# Designing a minibinder for an anti-sigma factor antagonist

The target is an anti-sigma factor antagonist from Saccharothrix.

Target sequence: MFDAHPLTSPTVRTLEHDDIPVVVVAGEIDASTAHPVRVRLNDVLDRHPSGLVVDLSDVGFFGSTGLQLLLEAVLRSRRLRTELALVANRRAVLRPLEITDLHHEVAVHPTVEQAVAAVRTRLDRTAAKPPRRRRRSW

Starting binder sequence: DEEEAEFKLRKKVLFKFLEFFIHFFHKHGKKYFENFDEKLKKLEKLKEALEDLDPEEFLEGREEFSKFLDKNFRYIYRNDDDFDLR

Co-folded model of the target and the binder:
Amino acid sequence: MFDAHPLTSPTVRTLEHDDIPVVVVAGEIDASTAHPVRVRLNDVLDRHPSGLVVDLSDVGFFGSTGLQLLLEAVLRSRRLRTELALVANRRAVLRPLEITDLHHEVAVHPTVEQAVAAVRTRLDRTAAKPPRRRRRSW
Amino acid sequence: DEEEAEFKLRKKVLFKFLEFFIHFFHKHGKKYFENFDEKLKKLEKLKEALEDLDPEEFLEGREEFSKFLDKNFRYIYRNDDDFDLR
């Protein structure tokens, strides 16, 4: 008999904010609860969005599995050239990010509005490149 | 090289979390586990193993490694009134 189950698995929702998908996660992320989050992040990234915000502001537990899941998203976003930002303002999330230096690999903001604005700014800079030379993909 | 850099980053993140957890477990875990010395020894062995893993070995062991760390971290996290990561 399973006896330690929380009332629900983490909730995962996708919203749009200024045409940027925002994946909102609430609850606890560990090996037993990570699958819905991983599936949602992969589904959104499969659509090759120009930007993505991952909102962890309602996450109450974030350990080794959460760090690996976030890193997977960071690395995949880099390969896809998706501008990624994270919303985190709880110690439960910020401390593991700081301890592992993962906060240097992804932009972290305290609110969805700030994260979306940062993503929008980065996208606008990419779109404003000079037109004088043929671009190379590297 | 890019795949090597990504692998190094994956290992660094897990290794730094494991180092933190070993320190935390050593400092706070004794009061929660009868088998504290066994668990601590296992954590130190995992740290040694992680340092030497090649990419294939790392990918094969990653989920079980994280599962072990999360299980023990969550247990202390839920039961330690002095814990300030919340």

All structures and effects on binding described here are computational predictions, not laboratory measurements.

## Around the target's S64 and I99

Trial 1 introduces F20L/D70S into the starting binder and is predicted to diminish binding sharply. In helix 1, L20 keeps the contact with target I99. In helix 3, D70 hydrogen-bonds to the target's S64 backbone and T65, bonds that the shorter serine loses. That loss is a likely cause, though the mutations are not separated.

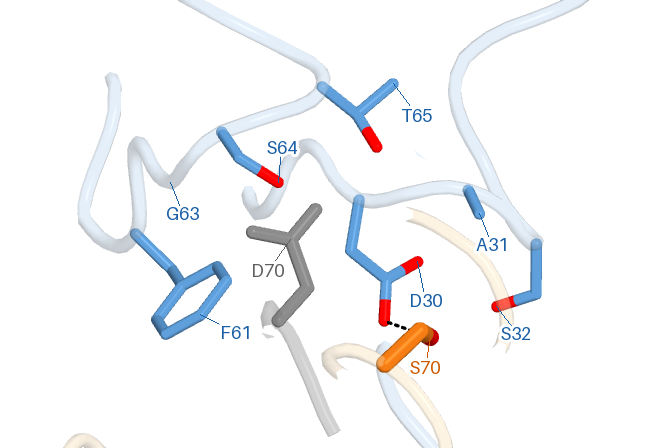
D70S near target D30, S64 and T65, with the old side chain gray, the new one orange and target residues blue. Here and below, any dashes link polar atoms that lie close in one sampled model; only those that persist from model to model count as bonds in the text.

In trial 2, F20V alone is predicted to be damaging. Phenylalanine rests against target I99, whereas valine hardly reaches it, suggesting that this hydrophobic contact needs a longer side chain.

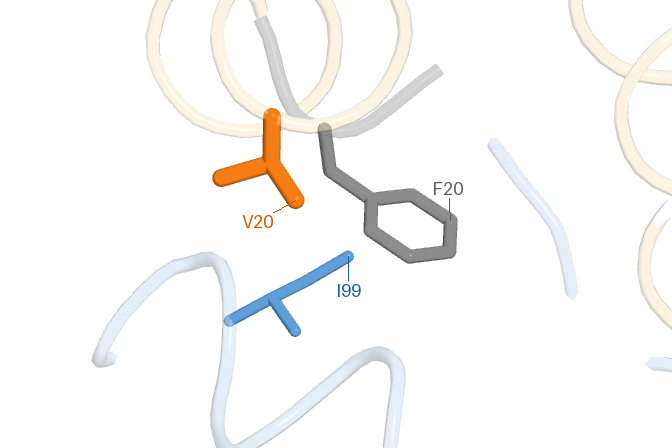
F20V beside target I99.

Trial 3, D70V/L85V, is predicted to be very damaging. V70 touches target D30, but its nonpolar side chain cannot hydrogen-bond to S64 or T65. In the binder's tail, V85 also largely loses leucine's contact with target R95, so either mutation may contribute.

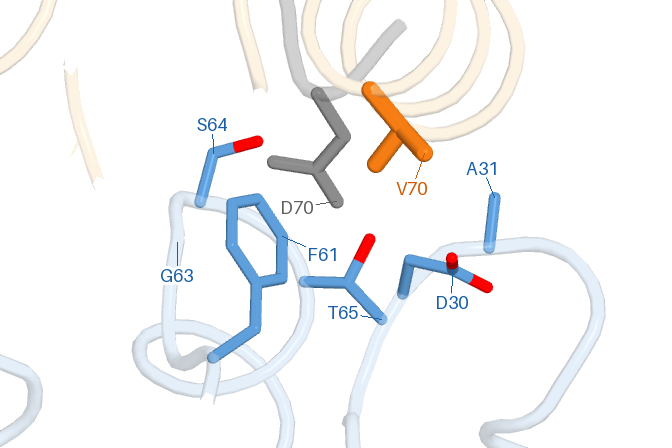
D70V with target D30, S64 and T65.

F17D, in trial 4, is predicted to boost binding and becomes the running best. The helix 1 phenylalanine lay against target G63, S64 and L67; aspartate instead hydrogen-bonds to S64 and touches T100. Elsewhere, binder R10 gains a salt bridge to target E72, and binder D70 a hydrogen bond to the target's A31 backbone. A small polar group appears to suit this spot better than a ring.

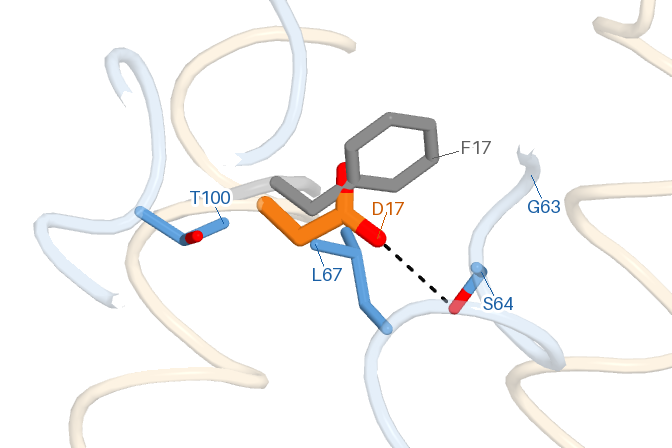
F17D among target G63, S64, L67 and T100.

## Along the binder's third helix

Trial 5 adds R74L/D80Y to the running best and is predicted to be tolerated, with binding about unchanged. L74 gives up salt bridges to target E28 and D30, keeps F61 and reaches L7. Y80 lies against target R95, P96 and I99, where aspartate had little contact. A loss and a gain may cancel, and the pair is not kept.

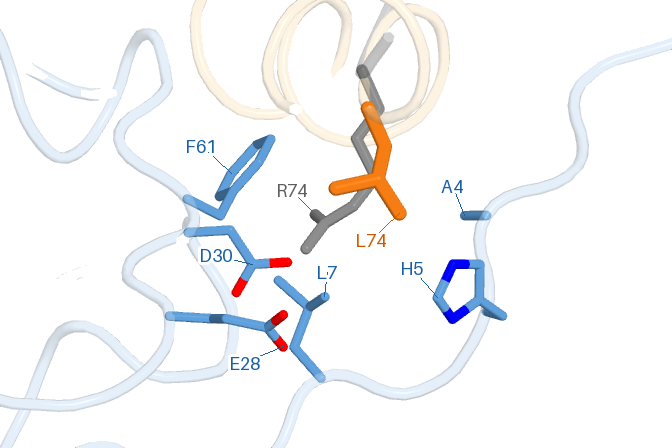
R74L near target L7, E28, D30 and F61.

For trial 6, D70K/Y77M, the predicted effect is severely damaging. The variant cannot be placed reliably on the target, so its contacts are unknown. Lysine reverses the charge of a key hydrogen-bond acceptor, and methionine replaces a ring that touched target G63, P96 and I99; either could matter.

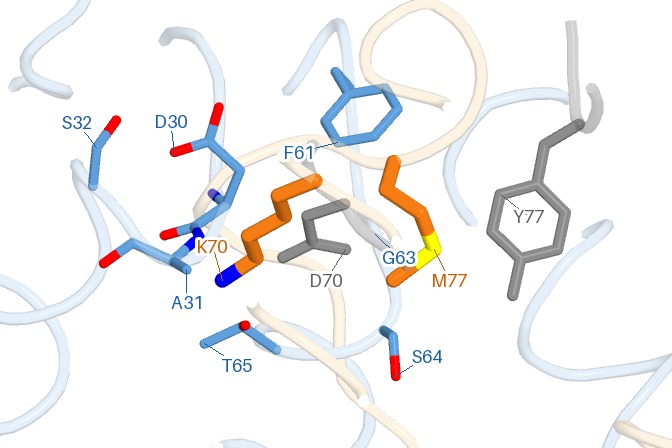
D70K/Y77M, laid onto the earlier design's pose, near target F61, G63, S64 and T65.

R62H, in trial 7, is predicted to diminish binding greatly. Arginine hydrogen-bonds to target Q68 and forms a salt bridge with E72, while histidine only brushes Q68. Shorter and mostly uncharged, it probably lacks the reach and charge that this site favors.

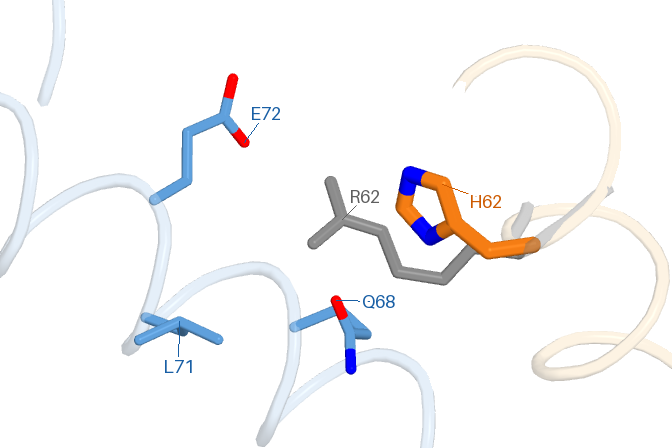
R62H with target Q68, L71 and E72.

## The target's L71 to R79 stretch and R95 patch

Trial 8 tests R10A, which is predicted to diminish binding. This helix 1 arginine lays its long stem against target L71 and L75 and pairs its charged tip with E72. Alanine retains L71 and makes a backbone hydrogen bond to target Q68, apparently too little to replace the L75 contact and salt bridge.

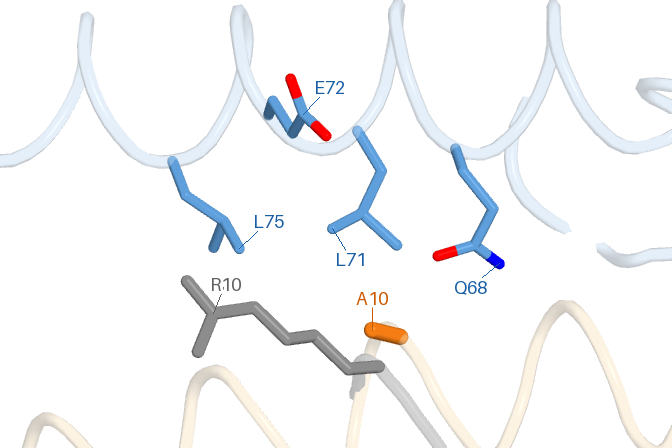
R10A facing target Q68, L71, E72 and L75.

With E6R in trial 9, the mutation is predicted to be highly damaging. Both side chains touch target L75, but glutamate's salt bridge to target R79 gives way to neighboring positive charges. Attraction turning into repulsion is the likely explanation.

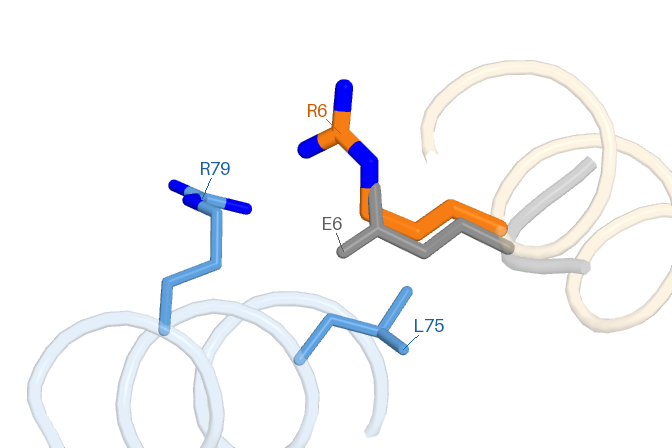
E6R beside target L75 and R79.

Trial 10, L85Y, is predicted to be tolerated. Tyrosine meets target R95 more fully than leucine does, while binder D70 loses some contact with target S64. The extra bulk in the tail brings no net benefit, and L85 stays.

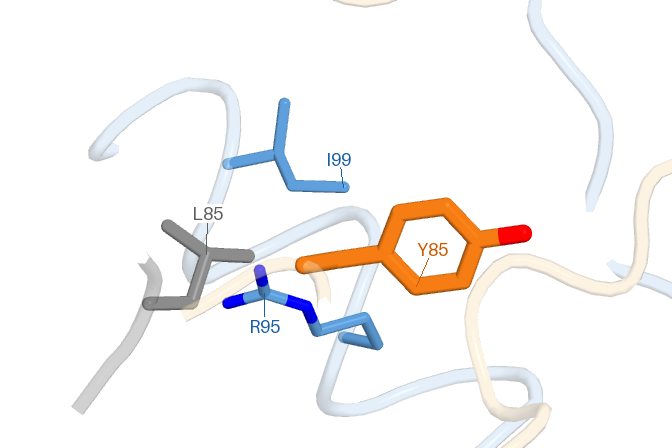
L85Y near target R95 and I99, with the old binder laid onto the new pose.

In trial 11, R10W/R74I is predicted to diminish binding. W10 spreads over target Q68, L71, E72 and L75, and I74 touches target L7, D30 and F61, but both forfeit their salt bridges. The binder also shifts, and its R62 loses hold of target Q68 and E72. Added nonpolar contact seems not to repay these losses.

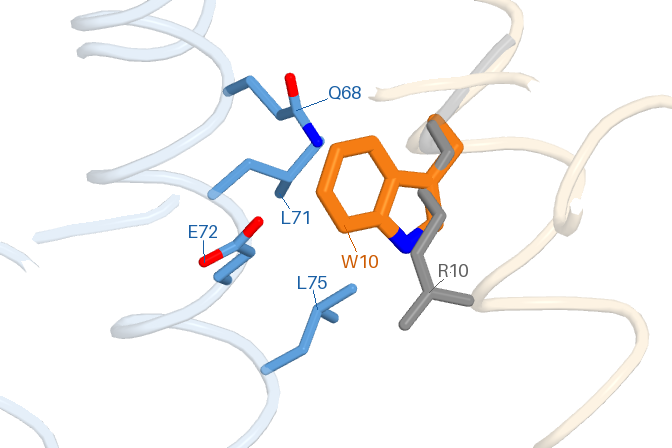
R10W against target Q68, L71, E72 and L75.

Trial 12 combines E2Q/D80M and is predicted to be advantageous, so both mutations join F17D in the running best. Near the start of helix 1, Q2 touches target R79 as glutamate did. In helix 3, M80 settles against target R95 and P96, where aspartate only grazed R91 and R95. This new packing is a plausible source of the gain, but neither mutation is tested alone.

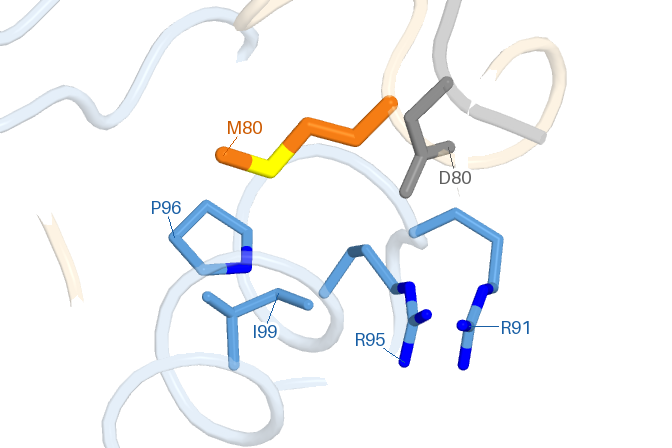
D80M near target R91, R95, P96 and I99.

## The target helix carrying Q68 and E72

R62S/D70N, in trial 13, is predicted to diminish binding steeply. S62 makes no lasting target contact, giving up both Q68 and E72. N70 keeps hydrogen bonds to target S64 and T65 but loses those to the A31 and T65 backbones. Given trial 7, losing R62 might be enough, so the cost of asparagine is uncertain.

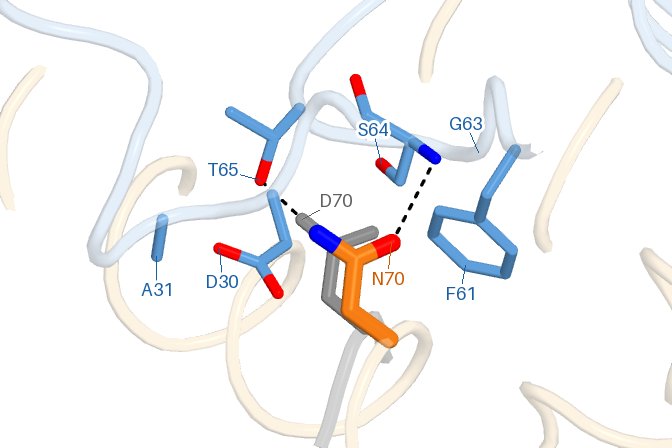
D70N with target A31, S64 and T65.

Trial 14 applies R10A to the updated running best, and it is again predicted to be damaging. Alanine makes a backbone hydrogen bond to target Q68 but loses L71, L75 and E72, and binder R62 drops its own bond to Q68. The repeated outcome supports a long, positive side chain here.

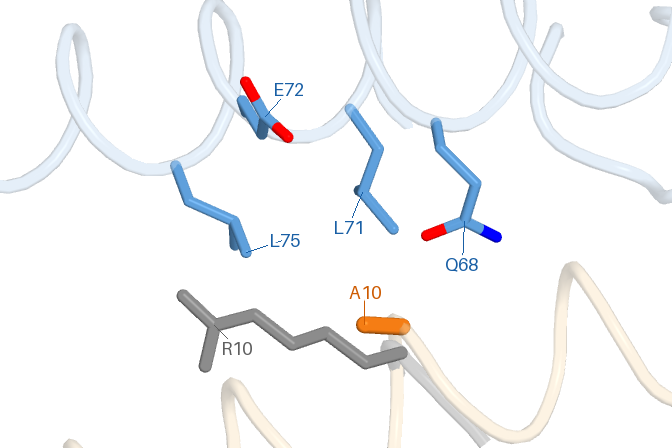
R10A with target Q68, L71, E72 and L75.

In trial 15, L9E/L69I is predicted to be very damaging. L9, in helix 1, touches target L71 and E105. Glutamate keeps L71 and gains a salt bridge to target R78, but brings its negative charge close to E105. Since I69 preserves leucine's contact with target S64, that repulsion is the likelier cause, though it is not isolated.

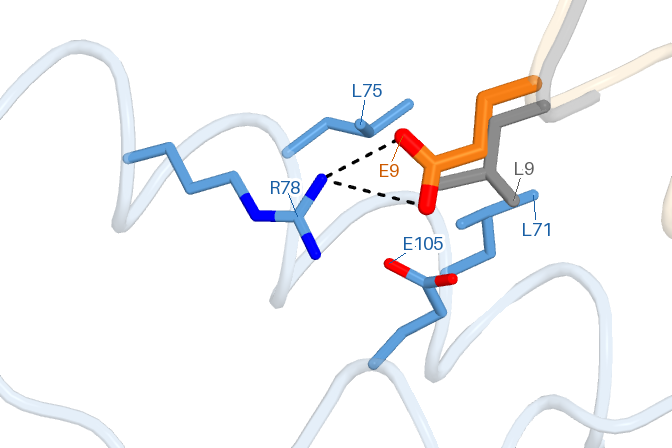
L9E among target L71, L75, R78 and E105.

## The target's F61 loop and R79

Trial 16, L14M/Y77V, is predicted to diminish binding. M14, in helix 1, reaches target Q68, while binder R62 loses contact with that residue. V77 retains target F61 but gives up tyrosine's contacts with G63 and S64, including a hydrogen bond to the S64 backbone. Competition for Q68 and the missing tyrosine could each contribute.

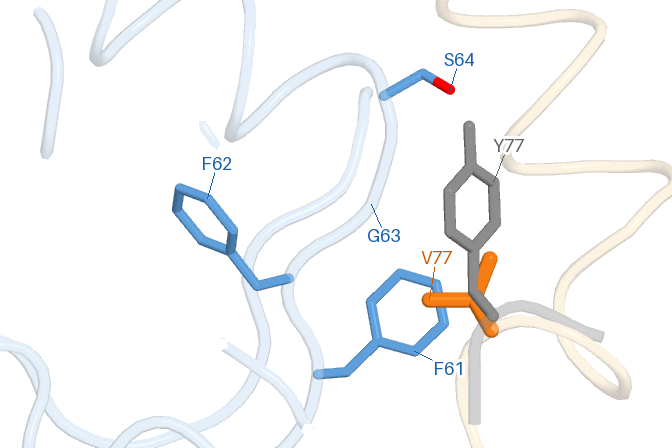
Y77V beside target F61, G63 and S64.

Q2R, in trial 17, is predicted to be tolerated and is not carried forward. Arginine touches target R79 just as glutamine does. Unlike position 6, this position near the helix end seems to accept a positive charge.

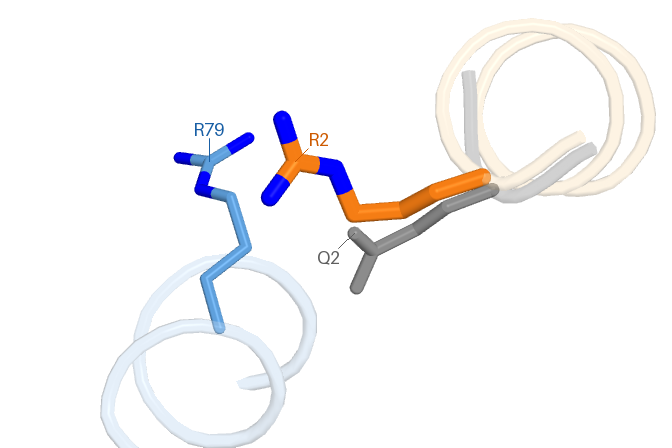
Q2R next to target R79.

## What the target wants from a binder

The best design overall comes from trial 12 and carries E2Q/F17D/D80M. It has a confidently modelled interface and is predicted to bind better than the start.

Final binder sequence: DQEEAEFKLRKKVLFKDLEFFIHFFHKHGKKYFENFDEKLKKLEKLKEALEDLDPEEFLEGREEFSKFLDKNFRYIYRNMDDFDLR

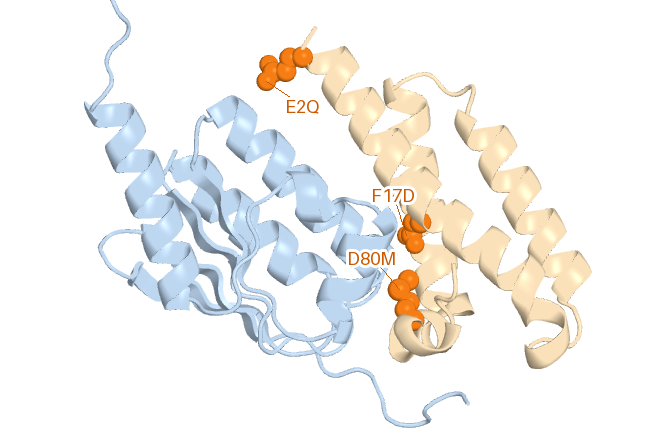
The final complex, with the target pale blue, the binder pale orange and side chains that differ from the start as orange spheres.

On binder helix 1, the predictions favor an acid at position 6 facing target R79, arginine at 10 spanning target L71, L75 and E72, aspartate at 17 bonding to target S64, and a large hydrophobic residue at 20 against target I99. On helix 3, they favor arginine at 62 for target Q68 and E72.

Evidence from paired mutations is less direct, but supports leucine at 9, aspartate at 70 for the bonds to target A31, S64 and T65, tyrosine at 77 by the target's F61 loop, and methionine at 80 against target R95 and P96. Binder positions 2 and 85 appear more permissive.

The predictions argue against shortening the binder's R10, F20 or R62, disrupting the hydrogen bonds of its D70, or placing like charges together at positions 6 and 9.